An exposed β-sheet poses a mixed chemical problem: a binder must cover its nonpolar side chains while accommodating the charged ones among them. On the small ribosomal subunit protein bS6 from Bacillota, the site combined aliphatic and aromatic residues with glutamate, lysine and arginine, spread over strands and adjoining loops.

Target sequence: MAQYELMYILKPDLGDEALQEDIEKFSQMIQTAGGAVEKTDKWGRRKLAYEIQGYTEGFYVVVNFTGSGDIANEITRILRINDDVIRSIVVRLDD

Starting design, a 64-residue minibinder: SRARRARTLEEAIQAGTYLTYYLFSGRPRKAREVARELMRLAREREGKARDVAEAYVRFYRESQ

The two are predicted to dock like this:
Amino acid sequence: MAQYELMYILKPDLGDEALQEDIEKFSQMIQTAGGAVEKTDKWGRRKLAYEIQGYTEGFYVVVNFTGSGDIANEITRILRINDDVIRSIVVRLDD
Amino acid sequence: SRARRARTLEEAIQAGTYLTYYLFSGRPRKAREVARELMRLAREREGKARDVAEAYVRFYRESQ
């Protein structure tokens, strides 16, 4: 078990309902895989220093969770194939 | 090749994403480490990958 921080960036043109549905869905996926979601922070819409996929901004979300490295790998895989997600990273927090 | 260019572009975008994360989460030593990597990519890559790396280096310098 380790502590992780996931940051993902959603397309900025999603409506508020779609944003919330994605946030809840990804939180639930972590939990279903056996992880514990400690905190979800919506950092909000921010400009990208360089456009990605034609977008010049994105909606940033940060999730703190505890779990195995397998969970971190699985959520990374799911986010990579989700059409609403521009980018994602997972960082293991130091002790 | 198209595959090589896509891989080098992906490399630059991913490094930029980590830089943004470390700056926004208040981790300046990690941010500096990634900024150095982006500076290396800006010197060593061409095309869009270089453009991405240069944009993130500028973003880093403006945040300091």

Every structure and every effect on binding described here came from computation, not from experiment.

Helix 1 of the binder lay across the target's strands, and helix 3 met the target loop carrying A49 and Y50. Each mutant was made from, and compared with, the best design so far, called the working design.

## Mutant 1: F24W

F24, in helix 1 of the binder, rested against the target's W43 and R46. The F24W change increased the binder's predicted affinity and was carried forward. The larger indole ring kept both neighbors and also reached the target's Y60, although that did not establish the added contact as the cause of the gain.

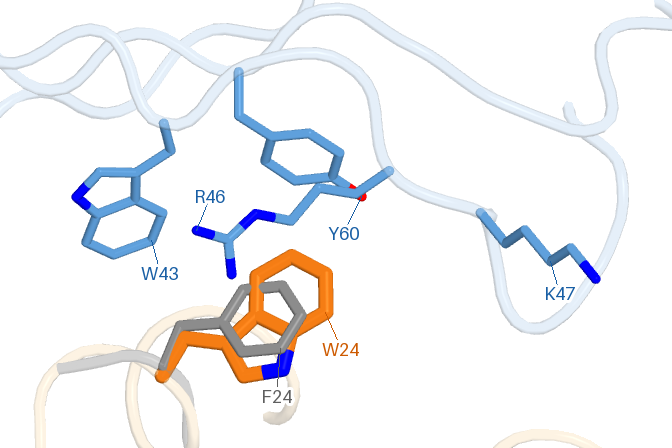
F24W, with the old side chain in gray, the new one in orange, and target residues W43, R46, K47 and Y60 in blue. Each close-up shows one of several predicted models, with close polar atoms joined by dashes; the description keeps to bonds found in a majority of the models.

## Mutant 2: Y21P

Y21P replaced a helix 1 tyrosine that hydrogen-bonded to the target's E5 and lay against E5, M7, I89 and V91. According to the prediction, the edit made the binder far worse at holding the target. No reliable bound arrangement emerged. Proline lacks both the phenol and a backbone NH, so it probably cost those contacts and strained the helix too.

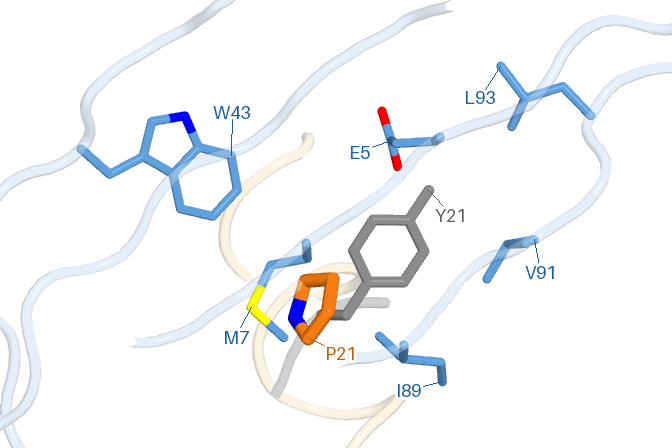
Y21P beside target residues E5, M7, I89 and V91.

## Mutant 3: Y18G

The binder's Y18, also in helix 1, covered the target's I89 and V91. Scoring Y18G suggested much poorer binding, and the mutant could not be placed on the target with confidence. Glycine offers no side chain to bury and makes a helix more flexible, and either effect could have contributed.

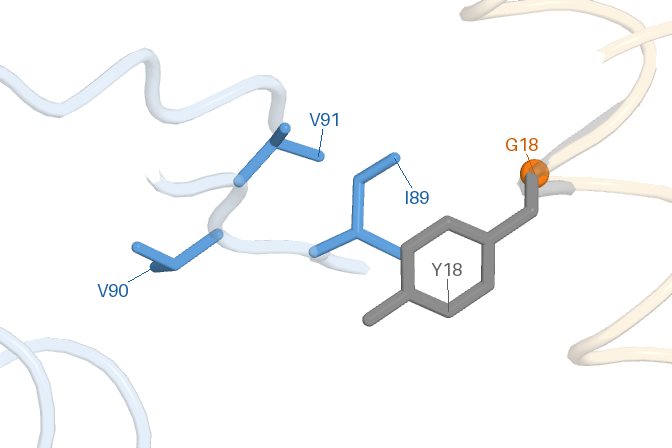
Y18G laid onto the earlier design's pose, with target residues I89, V90 and V91.

## Mutant 4: D51E

In helix 3, the binder's D51 leaned on the target's Y50. For the D51E mutant, the computed strength of binding stayed about the same. The longer glutamate kept that contact and added a hydrogen bond to Y50, which may have been worth little in competition with water. The working design kept D51.

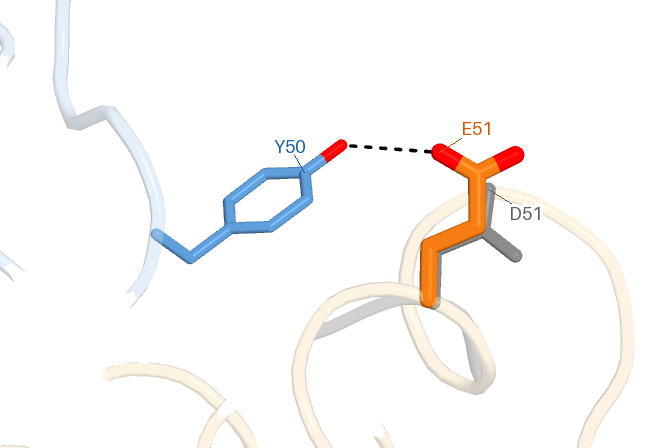
D51E next to the target's Y50.

## Mutant 5: Y18M

Y18M put a flexible thioether in place of the binder ring lying over the target's I89 and V91. The change left predicted affinity essentially unaltered and was not adopted. Methionine touched I89 but not V91, which suggested that a nonpolar, helix-friendly side chain could stand in for the aromatic ring.

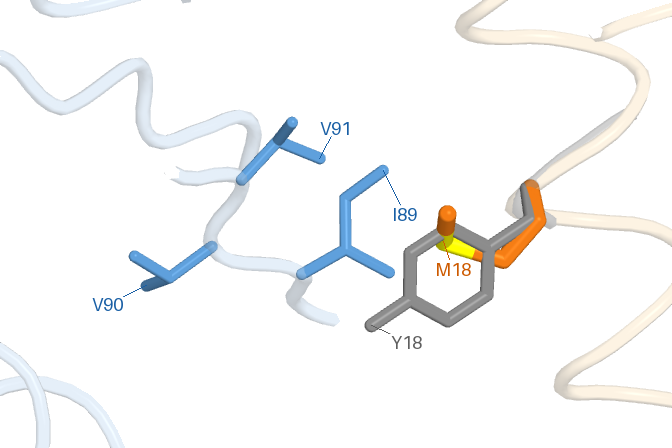
Y18M with target residues I89, V90 and V91.

## Mutant 6: T17Y

T17, a small residue in the binder's helix 1, sat against the target's I89. The prediction was that T17Y made the binder far worse at holding the target. Tyrosine still met I89, but the binder's E10 lost its salt bridge to the target's R87, and its I13 left the target's I52 and R87. Meanwhile, the binder's F59 gained contact with the target's K47 and L48. The bulky ring probably forced the binder to shift.

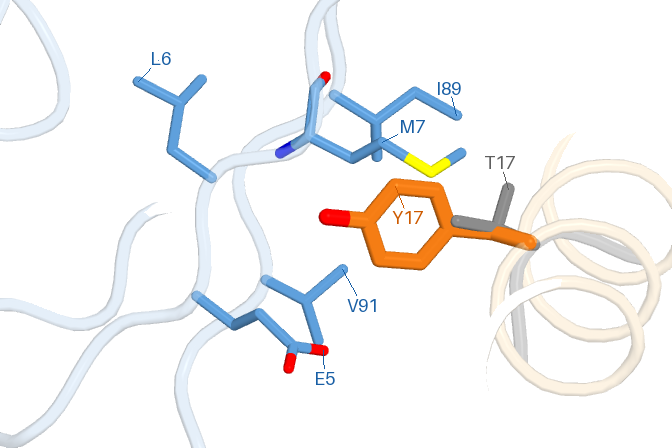
T17Y, with the old binder laid onto the new pose, near target residues E5, M7, I89 and V91.

## Mutant 7: Y21H

Y21H exchanged the binder tyrosine that spanned the target's E5, M7, I89 and V91 for histidine. Scoring suggested poorer binding. Histidine retained those contacts, including the hydrogen bond to E5, and the binder's Y22 settled against the target's V91. The contacts alone did not explain the loss, though a smaller, more polar ring may have covered the nonpolar patch less well.

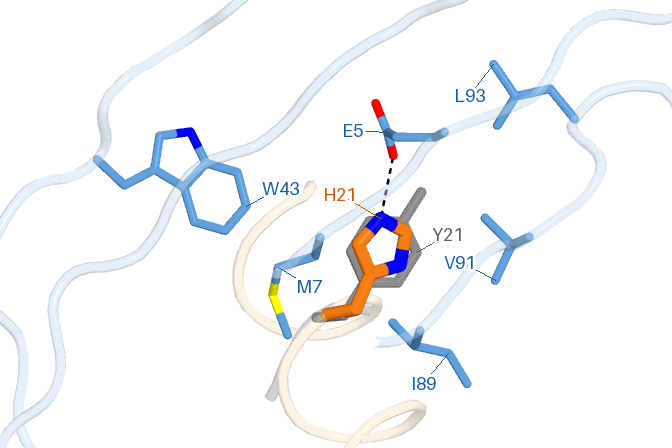
Y21H among target residues E5, M7, I89 and V91.

## Mutant 8: L23V

The binder's L23, in helix 1, had no consistent contact with the target. For the L23V mutant, the predicted strength of binding grew, and the edit joined F24W in the working design. Valine made no lasting contact either, so any explanation had to be indirect, perhaps a change in how the binder's helices fitted together.

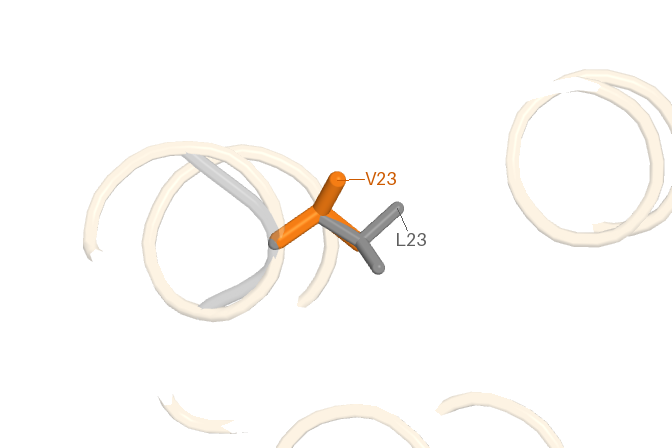
L23V, with no target residue close enough to be drawn.

## Mutant 9: Y22S

Y22, in the same binder helix, only grazed the target's V91. The Y22S change sharply decreased predicted affinity. Serine had no persistent target contact, but so marginal a loss hardly accounted for the result. The ring may instead have supported the binder's own fold.

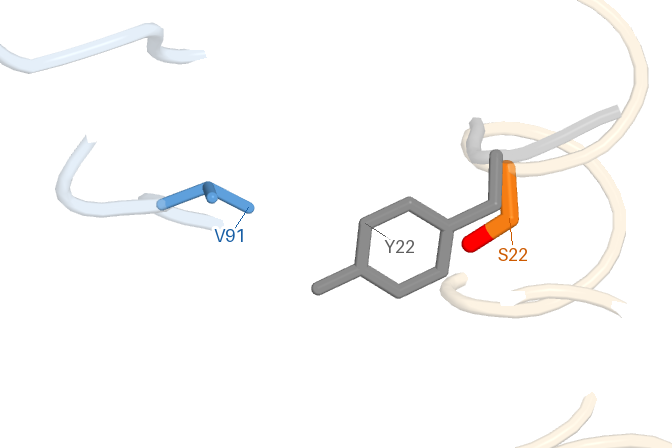
Y22S near the target's V91.

## Mutant 10: A55Y

In helix 3, the binder's A55 nestled against the target's Y50. As modelled, A55Y made the binder much worse at holding the target. The new ring met the target's A49 instead, while the binder's D51 lost Y50 and its F59 lost A49. New contacts along helix 1 did not compensate. Tyrosine was probably too large for the space beside this loop.

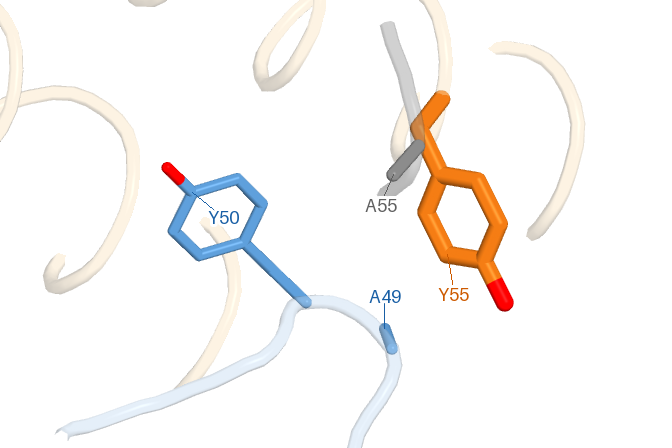
A55Y with target residues A49 and Y50.

## Mutant 11: E10L

E10, in the binder's helix 1, formed a salt bridge with the target's R87. Scoring E10L suggested poorer binding. Leucine found no stable partner, and the binder's I13, D51 and F59 lost contact with the target's I52, Y50 and A49, respectively, although its Y56 gained Y50. The charge pair seemed to help position the whole binder.

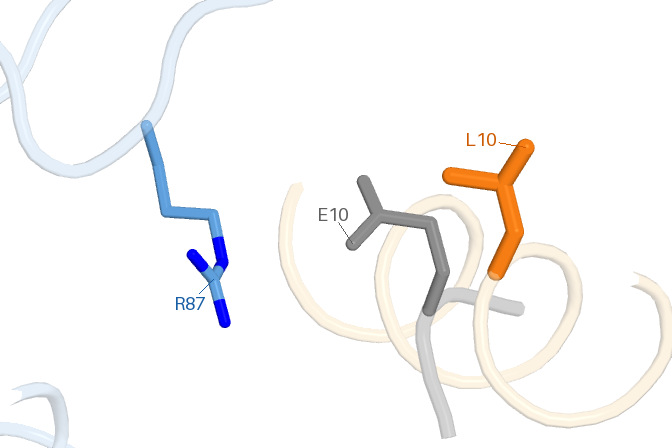
E10L beside the target's R87.

## Mutant 12: A55V

A55V added two methyl groups to the binder alanine that touched the target's Y50. The expected strength of binding shrank. Valine reached both A49 and Y50, and the binder's Y22 and Y56 gained contacts, but its D51 again parted from Y50. As with tyrosine, crowding was a plausible cause, and the smaller addition carried the smaller penalty.

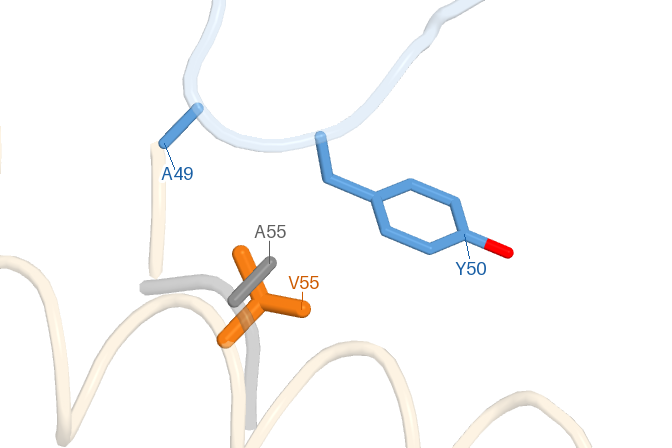
A55V with target residues A49 and Y50.

## Mutant 13: I13L

The binder's I13, in helix 1, lay against the target's I52 and R87. The I13L change increased computed affinity and entered the working design alongside F24W and L23V. Leucine kept the same neighbors, and the binder's T17 now hydrogen-bonded to R87. Moving the side chain's branch away from the backbone may have let the helix seat better around that arginine.

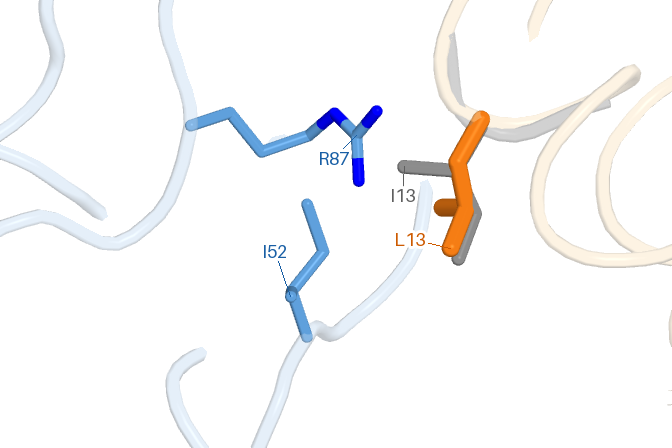
I13L with target residues I52 and R87.

## Mutant 14: Y21V

Y21V shortened the binder side chain that hydrogen-bonded to the target's E5 and covered M7, I89 and V91. According to the prediction, the binder became far worse at holding the target. Valine reached only M7 and I89, and the binder's L13 slipped off the target's I52. Nonpolar character was apparently insufficient without tyrosine's length and polar tip.

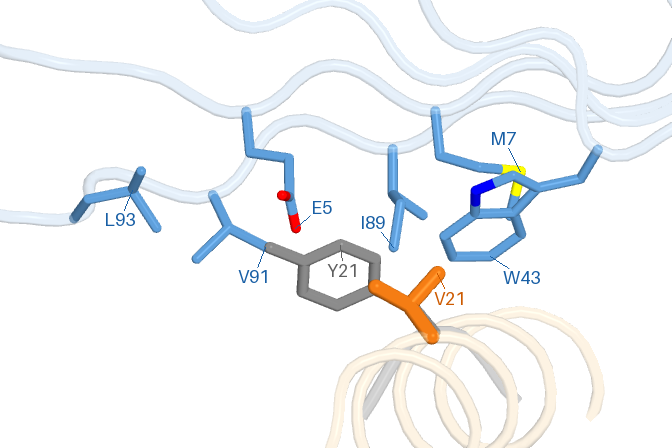
Y21V near target residues E5, M7, I89 and V91.

## Mutant 15: Y18L

Y18L substituted leucine for the binder tyrosine resting on the target's I89 and V91. Scoring suggested roughly unchanged binding, so Y18 stayed. Leucine merely brushed those residues. Taken with methionine and glycine, this implied that a substantial side chain suited to a helix mattered more here than any particular contact.

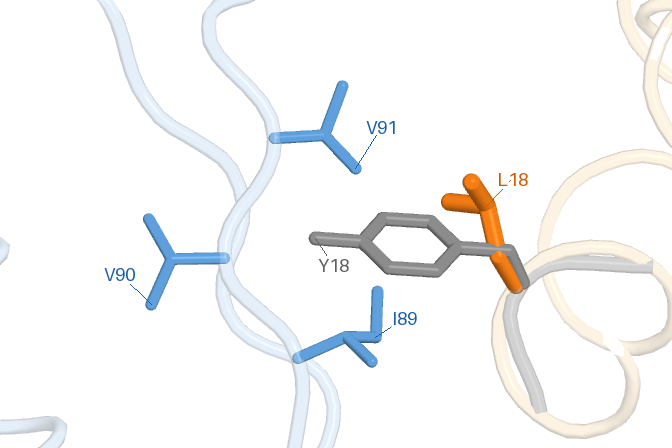
Y18L beside target residues I89, V90 and V91.

## Mutant 16: Y21E

Y21E placed a carboxylate where the binder's tyrosine had met the target's E5, M7, I89 and V91. For this mutant, the predicted strength of binding shrank greatly, and no trustworthy complex was obtained. Glutamate would probably have been repelled by E5 and costly to bury against the nonpolar residues.

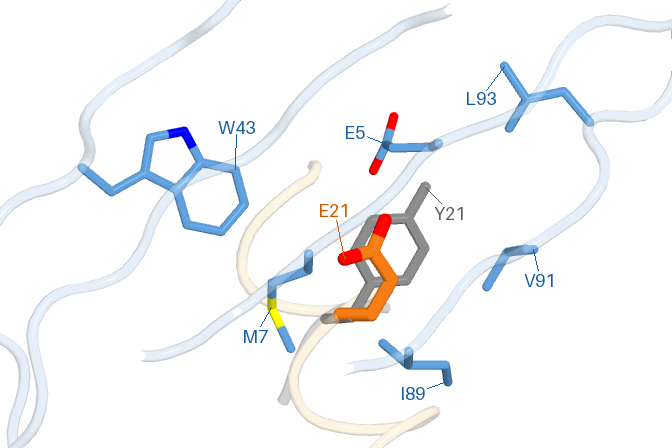
Y21E with target residues E5, M7, I89 and V91.

## Mutant 17: T17L

In the working design, T17 hydrogen-bonded to the target's R87 and touched both R87 and I89. The T17L change decreased modelled affinity. Leucine spread across the target's M7, I9, R87, S88 and I89, but gave up the hydrogen bond. Wider contact did not make up the difference, and together with T17Y this pointed to a preference for a small, possibly polar side chain.

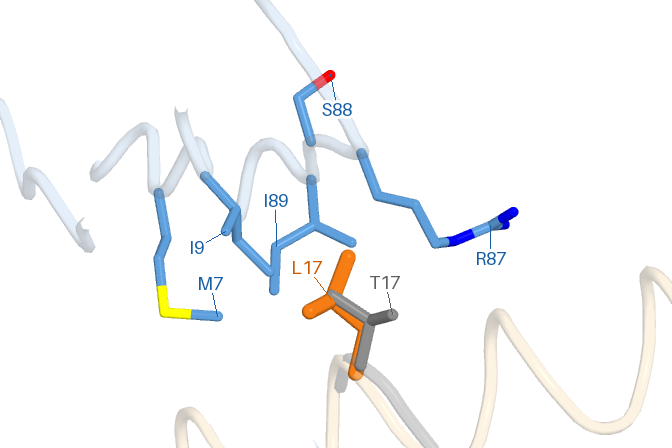
T17L among target residues M7, I9, R87, S88 and I89.

## Mutant 18: W24P

The binder's W24 lay against the target's W43, R46 and Y60. According to the prediction, W24P made the binder hardly better or worse at holding the target, and W24 was retained. Proline touched only W43, and the binder's L13 lost the target's R87. However, the binder's Q14 gained a hydrogen bond to the backbone of the target's S88, while its Y22 and A55 met the target's V91 and A49, respectively. These gains may have offset the losses, and proline may have been less disruptive near the end of helix 1 than at position 21.

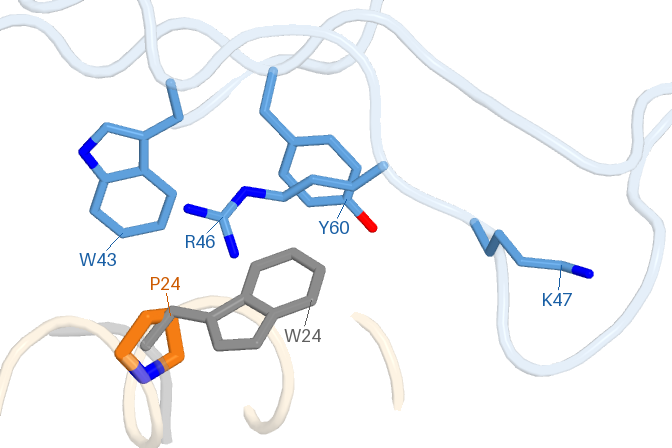
W24P with target residues W43, R46, K47 and Y60.

## What the target wanted

The best design combined F24W, L23V and I13L. Its interface was modelled with confidence, and its predicted binding was far better than that of the starting design.

Final sequence: SRARRARTLEEALQAGTYLTYYVWSGRPRKAREVARELMRLAREREGKARDVAEAYVRFYRESQ

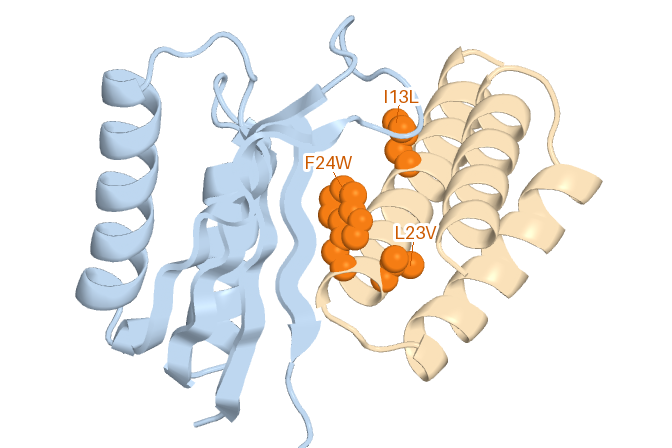
The whole final complex, with the target in pale blue, the binder in pale orange, and side chains that differ from the start as orange spheres.

The predictions favored an interface carried mainly by the binder's helix 1. Tyrosine at position 21 outperformed every replacement tried, pairing with the target's E5 while covering M7, I89 and V91. Around the target's R87, the favored binder residues were an acidic E10, a nonpolar L13 and a small, hydrogen-bonding T17. In helix 3, a compact A55 best suited the target's Y50 loop.

Other binder positions allowed more choice. Position 18 accepted tyrosine, methionine or leucine. Position 24 favored tryptophan over phenylalanine, although proline's similar result argued against a strict need for a large ring. The predictions also favored Y22 and V23, despite their having little or no target contact.

The choices to avoid in the binder, by the same predictions, were added bulk at 17 or 55, glycine at 18, serine at 22, loss of the acid at 10 and replacement of Y21, especially by a nonaromatic residue.